# A nanobody against a VRR-NUC domain-containing protein

The starting design was a nanobody (VHH) that rested all three of its CDR loops on a VRR-NUC domain-containing protein. Every structure and change in binding described here came from computation, not from experiment.

Target sequence: MSIFETVPAKPRKPCIPSEHEDQVALIQWFDMQYPSLRGRLAACPNGGQRNAVVAAKLKAEGVRAGYPDLNLLTPRHGFAGLFIELKRERGGALQSDQADWLDWLNEQGFMAVVCKGFEAAKEAITNYLATTENHRGEPK

Starting nanobody: QLQLVESGGGLVQAGGSMRLSCAASGTIRPYVIGWHRQAPGKQRELVAKIFGELTDYDDSVKGRFTISRDNTKNTVYLQMNSLKVEDTAVYYCAARRPWEEEFAYWGQGTQVTVSS

This is the structural model for those sequences.
């Protein structure tokens, strides 16, 4: 899998997990796999169902529509950090405010990508944290 | 819309070297930039791509070609060493966003001819 691309979904299990299930699994996997970075794959809870009073309060506090679900702010490969918009393995559509955030983040020097499902996100993080092997030199 | 212009092509002897340039009309930082080539009668193929400091190469050019970029000049380069006759092709620069599968912005191409 190319480290430059949105990681395609793996062949599905008999049941397609929700975004919530995928995100929980990803956080648990990350903390186990990368103990030196435990807790650094962080979520922004800017979605989900809320009553109108809570939603208005969060918006006033600066919660922004379309902001990516997850971030890992350790620099790799000339990027200042990684942002992931997590979607269901199938059926998840990229909204316009999400695309706008991803564009802006990439312009700012972050790697900002869309991952469809747990396996895609796991592969994107693994590739992001992998040291670059090439004939040109060491990872930055 | 991002515009791309290739330059640096021409005639070179086998075993020689050549450097191609791809000048962009705007910032290249958010884009994956790829060099592609199309030899006569063949399909266009990706030769090398770069995003941030990450690079990737087709097996046929590994160790001979180097892709690099200069964000301040909005320019991507392809250094081609140890050129072979089979490297003869029109070389194209192209760009896409990292979440897209297909390259969307293309240059017009520059001819590279390697003579034996």
């Amino acid at each position: 899998m190319s480290i430059f691309e949105t990681v395609p979904a793996k062949p599905r299990k008999p049941c397609i997990p929700s975004e919530h299930e995928d995100q929980v699994a990803l956080i648990q996997w990350f903390d186990m796999q990368y103990p030196s970075l435990r807790g650094r794959l962080a979520a922004c809870p800017n979605g989900g169902q809320r009553n109108a009073v809570v939603a208005a309060k969060l918006k006033a506090e600066g919660v922004r529509a379309g902001y990516p679900d997850l971030n890992l702010l350790t620099p790799r490969h000339g990027f200042a950090g990684l942002f992931i918009e997590l979607k269901r393995e199938r059926g998840g559509a990229l909204q316009s405010d999400q695309a706008d955030w991803l564009d802006w983040l990439n312009e700012q020097g972050f790697m900002a990508v869309v991952c469809k499902g747990f396996e895609a996100a796991k592969e994107a993080i693994t590739n992001y944290l992998a040291t670059t092997e090439n004939h040109r030199g060491e990872p930055k | 819309q991002l515009q791309l212009v290739e330059s640096g092509g021409g005639l070179v002897q086998a075993g020689g070297s050549m450097r191609l340039s791809c000048a962009a009309s705007g910032t290249i930082r958010p884009y994956v930039i790829g060099w592609h080539r199309q030899a006569p009668g063949k399909q266009r193929e990706l030769v090398a791509k770069i995003f941030g400091e990450l690079t990737d190469y087709d097996d046929s050019v590994k160790g001979r070609f180097t892709i690099s970029r200069d964000n301040t000049k909005n320019t991507v380069y392809l250094q081609m060493n140890s050129l072979k006759v089979e490297d003869t092709a029109v070389y194209y620069c192209a760009a896409r966003r990292p979440w897209e599968e297909e390259f969307a912005y293309w240059g017009q191409g520059t001819q590279v001819t390697v003579s034996s």

Numbering runs sequentially along each chain and follows no antibody scheme. Residues belong to the binder unless marked as the target's.

In CDR1, P30 lay against the target's helical residues N106 and E107. In CDR2, F51 covered target F79 and M111, and L54 leaned on target H77. Between them, E53 touched target H77 and G78 and made a backbone-to-backbone hydrogen bond with the histidine. In CDR3, R97 formed a salt bridge with target D103, while W99 sat against target L94, L102, D103 and V114.

## The aromatic contacts of CDR3 and CDR2

With the first step, W99Y, the modelled interface improved, and the variant became the baseline, the design on which further edits were made. Tyrosine gave up target V114, kept the tryptophan's other contacts and hydrogen-bonded to target D103. Nearby, R97 gained a salt bridge with target E107 and P98 met target N106, so the smaller ring may have let the loop settle closer.

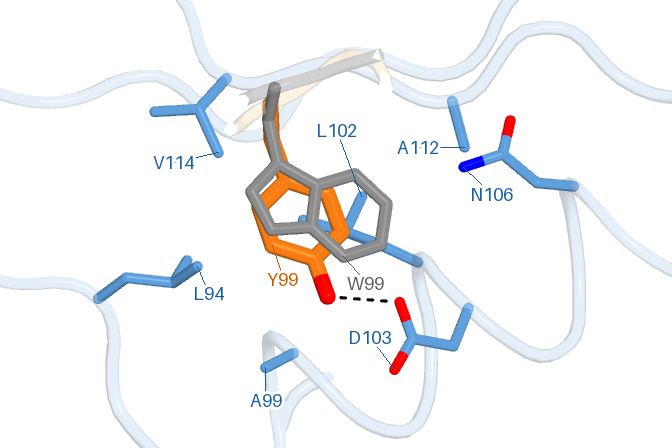
W99Y near target L94, L102, D103 and V114, with the old side chain gray, the new one orange and target residues blue. In every panel, a dashed line is a polar contact in that particular model; some don't hold up in repeat predictions, and the text doesn't count them.

F51E scored far below the baseline. Glutamate still reached target F79 and M111, though the pose shifted. Placing a charge against these nonpolar side chains probably cost it water without offering a partner in return.

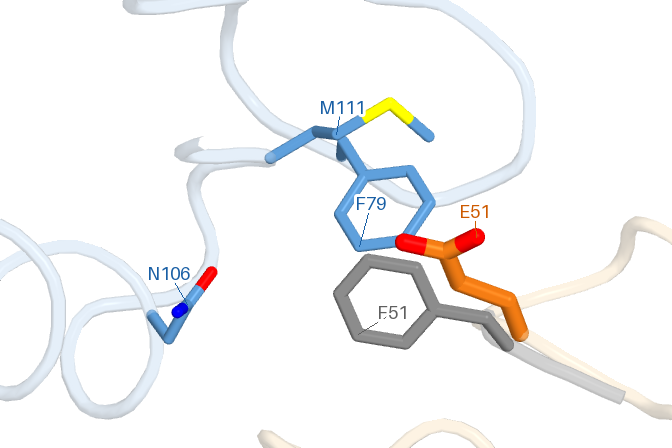
F51E beside target F79, N106 and M111.

R97K+Y99F left computed binding about level and was not kept. Lysine held the salt bridge to target D103 but not the one to target E107. Phenylalanine lost the hydrogen bond and added target V113 and V114, so extra nonpolar contact may have offset the polar losses.

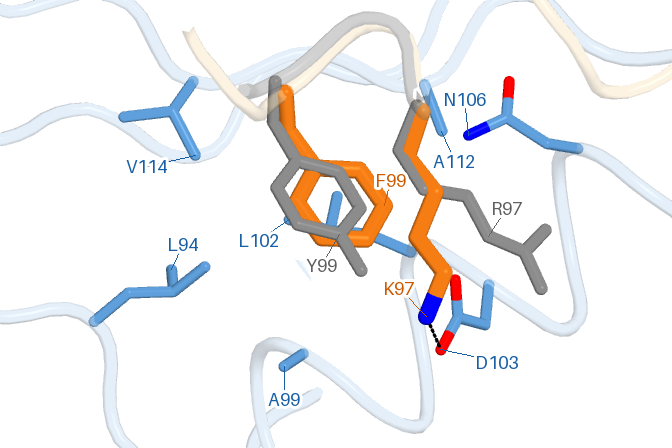
R97K+Y99F with target L94, L102, D103 and V114.

## CDR1 and CDR2 along the target's helix and loops

R29S+E53H underperformed badly in silico. Serine had no stable contact where arginine had hydrogen-bonded to the backbone of target E107, whereas histidine preserved the contacts of E53. That points toward the loss of R29, although neither edit was tried alone.

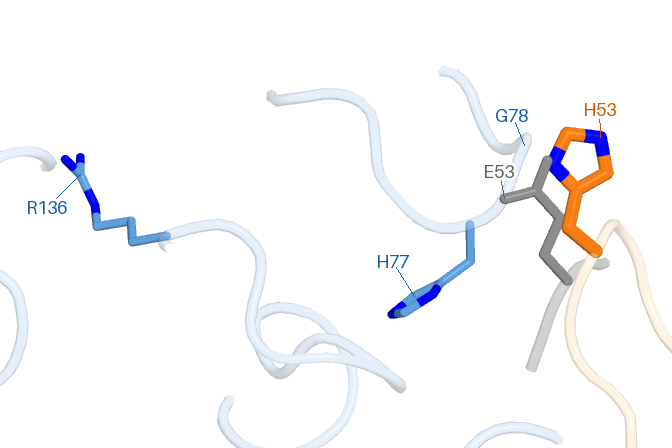
E53H next to target H77, G78 and R136.

Computed binding went up with P30G+I33M, and both edits joined the baseline. Glycine only grazed target N106 and E107, where proline had rested, and residue 33 had no lasting target contact before or after. The pose shifted, perhaps because CDR1 was less bulky or more flexible, but the contacts do not explain the gain.

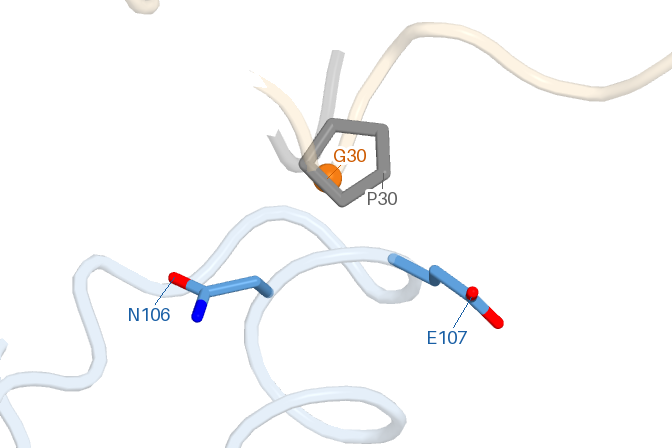
P30G opposite target N106 and E107.

The modelled interface deteriorated under T27N+F51I. Asparagine kept little of the threonine's contact with target E107. Isoleucine stayed on target F79 and M111 in a shifted pose that brought L54 to target T132. A branched chain may cover this patch less well than a flat ring, but either edit could have been responsible.

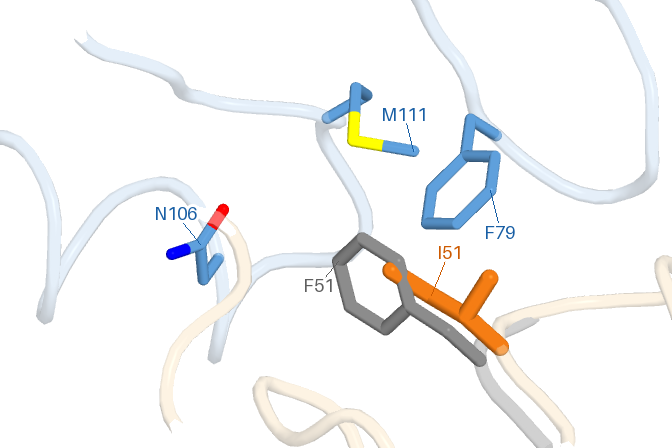
F51I with target F79, N106 and M111.

G52Y+T55D scored about even with the baseline and was set aside. Glycine had only brushed target H77 and F79; tyrosine lay on target F79 and G109 and hydrogen-bonded to the target backbone at N106, E107 and G109. D55 just reached target H135. As the pose moved, F51 gained target N106 and L54 gained target F79, but E53 lost its backbone bond to target H77, possibly cancelling the gains.

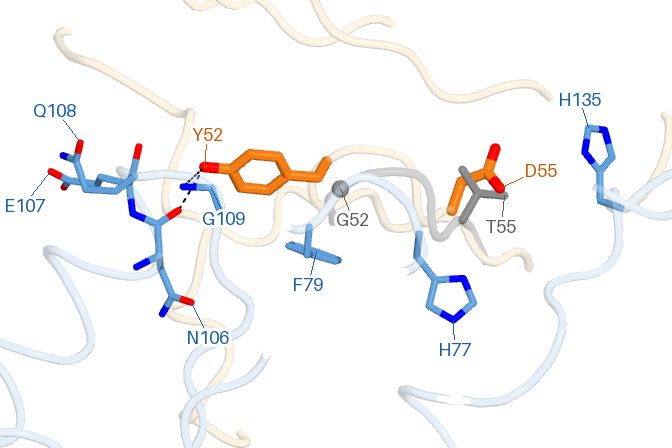
G52Y+T55D among target H77, F79, N106, E107, G109 and H135.

D56S+A104F made no appreciable difference in silico, so the baseline stood. The pose shifted, but neither position engaged the target consistently with either side chain, which fits a neutral result.

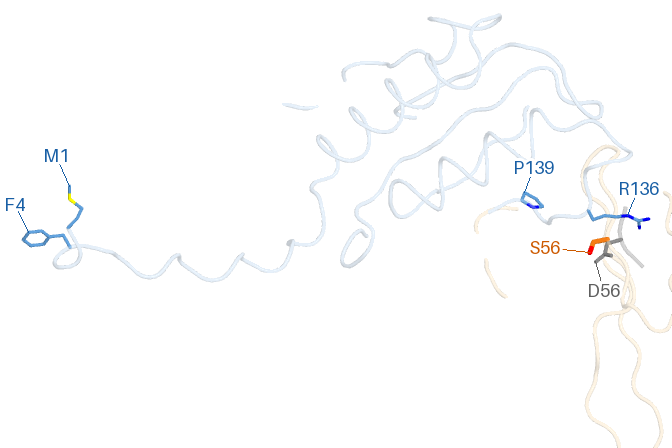
D56S with target M1, F4, R136 and P139.

G52M brought computed binding down. Methionine reached target F79 and G109, and the nanobody moved so that V32, K49 and F51 met target F4. The backbone bond between E53 and target H77 again disappeared, this time without the tyrosine's hydrogen bonds that might have compensated.

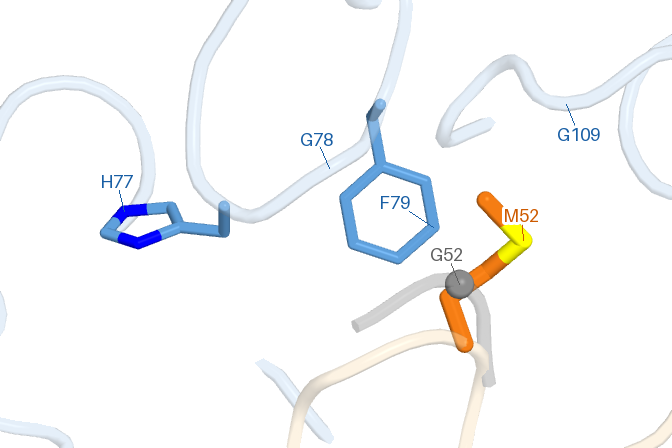
G52M beside target H77, G78, F79 and G109.

## The rim and the contacts around target G109 and E138

T55I+F103P outperformed the baseline in silico and replaced it. Neither binder position made sustained target contact before or after. The pose changed, and R97 lost its salt bridge to target E107 and its close packing with target D103, though it remained salt-bridged to the latter. These contacts do not account for the improvement; an indirect effect on loop shape is possible.

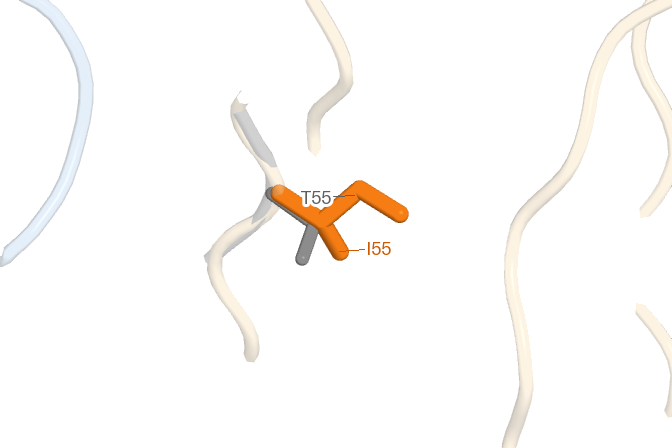
T55I, with no target residue near enough to be drawn.

R29S+G52L scored far below this baseline. R29 had hydrogen-bonded to the backbone of target Q108 and touched target G109, while G52 had skimmed target H77 and F79. The variant could not be placed reliably on the target, so its contacts are unknown.

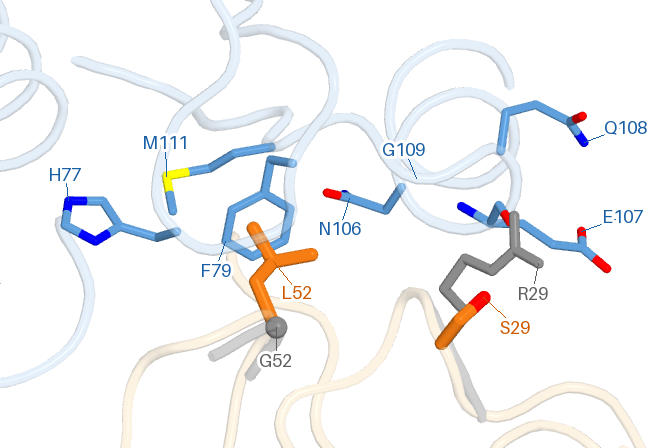
R29S+G52L laid onto the earlier design's pose, near target H77, F79, Q108 and G109.

Computed binding fell with R29Y+L54M. Tyrosine kept the contact with target G109 but not the arginine's bond to the target Q108 backbone. Methionine stayed on target H77 but lacked the leucine's contact with target E138. Either loss could have mattered.

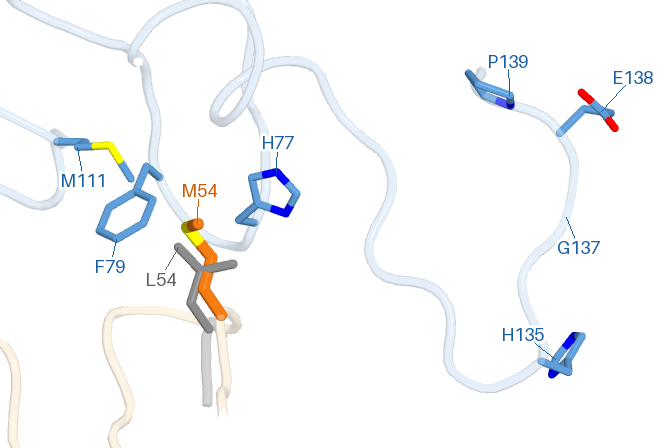
L54M near target H77, F79, M111 and E138.

The next step, F51W+R97L, underperformed in silico. Tryptophan added target V113 to the phenylalanine's contacts, but Y99 lost its own contact with that valine. Leucine could not form the salt bridge to target D103 and hardly reached it, so the larger ring apparently offered too little to cover the losses.

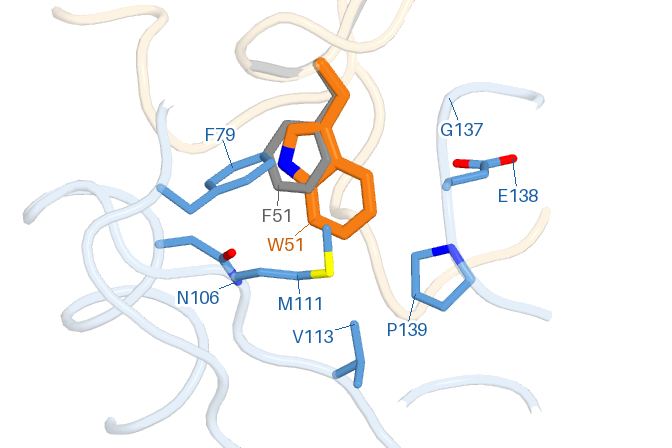
F51W with target F79, M111, V113 and E138.

With G30H+G52Q, the modelled interface deteriorated sharply. Where the glycines had made only glancing contact, histidine pressed on target N106 and E107, and glutamine, joined by L54, met target F79. R29 traded target Q108 and G109 for a bond to the backbone of target E107, a residue that T27 no longer touched. The added bulk seems to have disturbed CDR1.

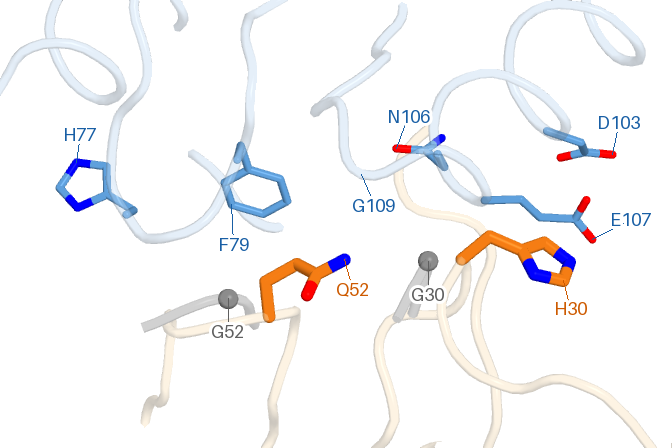
G30H+G52Q facing target H77, F79, N106 and E107.

L54T scored below the baseline. Leucine had spanned target H77 and E138, whereas the shorter, more polar threonine held neither. The pose shifted and R29 lost its bond to target Q108, suggesting that L54 helped position the nanobody beyond its own loop.

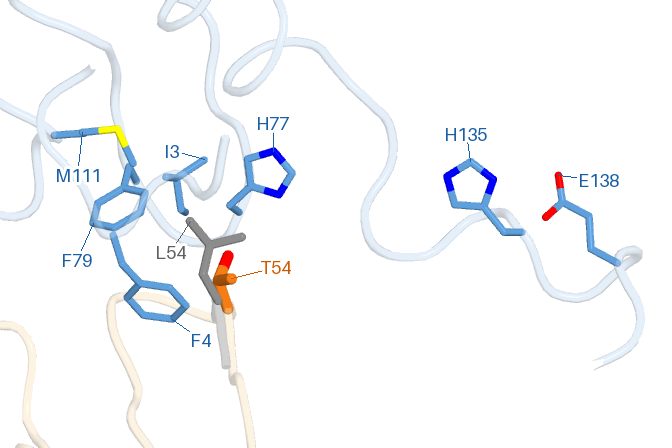
L54T with target H77, F79, M111 and E138.

Under G52F, computed binding went down. The ring lay against target F79 and G109, but the pose moved and R29 let go of target Q108 and G109. The new contact probably did not repay what it displaced.

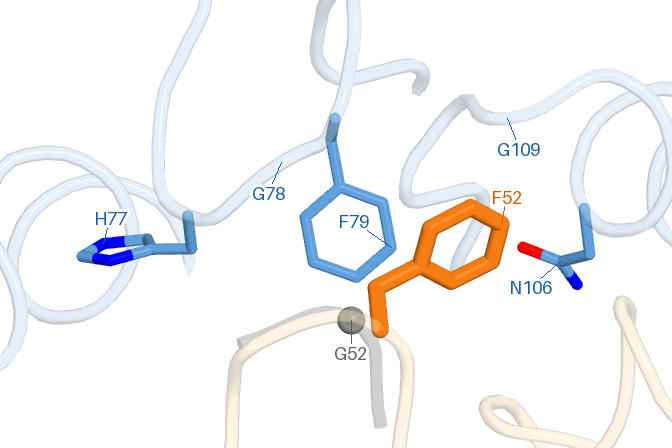
G52F next to target H77, F79, N106 and G109.

G30D+K49F underperformed by a wide margin in silico. Aspartate sat against target N106 and E107, putting its negative charge close to the glutamate's. Phenylalanine lost the lysine's contact and salt bridge with target E138. In the shifted pose, T27 and R29 also lost their partners. Both edits looked electrostatically unfavorable, and their shares cannot be separated.

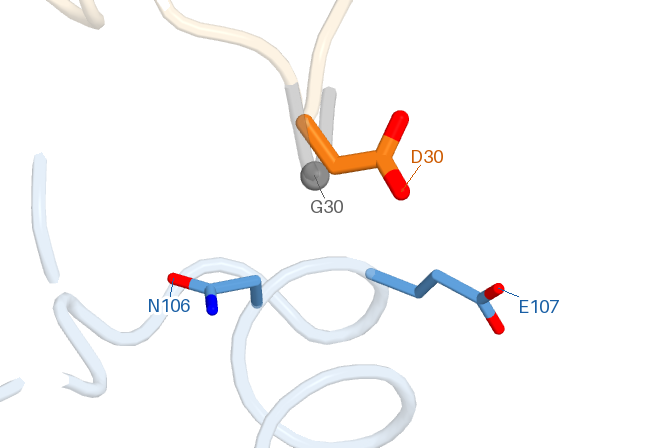
G30D beside target N106 and E107.

Computed binding dropped steeply with G30N+G52Y. Asparagine rested on target N106 and E107, and tyrosine repeated its earlier packing and backbone hydrogen bonds, with F51 again gaining target N106 and L54 target F79. However, T27 left target E107, and R29 switched to that residue's backbone from target Q108 and G109. Since G52Y had been tolerated alongside T55D, suspicion falls on G30N, though the baseline had changed in between.

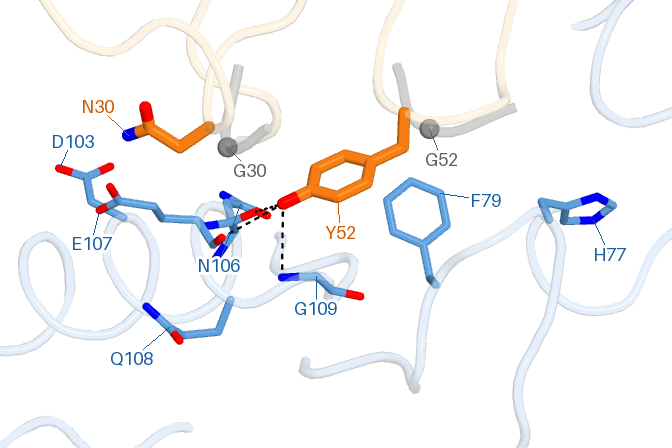
G30N+G52Y among target F79, N106, E107, Q108 and G109.

## The whole interface

The best design carried W99Y+P30G+I33M+T55I+F103P. It scored far above the starting nanobody, and its interface was predicted with confidence.

Final nanobody: QLQLVESGGGLVQAGGSMRLSCAASGTIRGYVMGWHRQAPGKQRELVAKIFGELIDYDDSVKGRFTISRDNTKNTVYLQMNSLKVEDTAVYYCAARRPYEEEPAYWGQGTQVTVSS

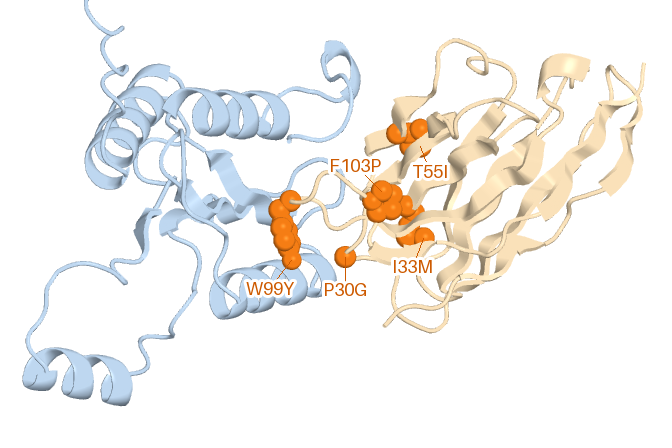
The final complex, with the target pale blue, the binder pale orange and side chains that differ from the start as orange spheres.

The predictions favored single aromatic rings on the target's nonpolar patches. Y99 covered target L94, L102, V113 and V114 and hydrogen-bonded to target D103; W99Y was the only improvement traced to a lone edit. F51 covered target F79 and M111, and the aliphatic L54 spanned target H77 and E138.

Around these, the predictions favored positive side chains facing acidic ones: R97 at target D103, and K49 and R96 at target E138. Hydrogen bonds to the target backbone, from R29 to target Q108 and from the E53 backbone to target H77, completed the main contacts.

Glycine was preferred at binder positions 30 and 52, although position 30 was only ever edited in pairs. Larger side chains there added contacts but tended to displace existing hydrogen bonds. The predictions also argued against a negative charge at position 51 or near target E107, a short polar residue at 54 and, on the evidence of paired edits, giving up R29, K49 or R97.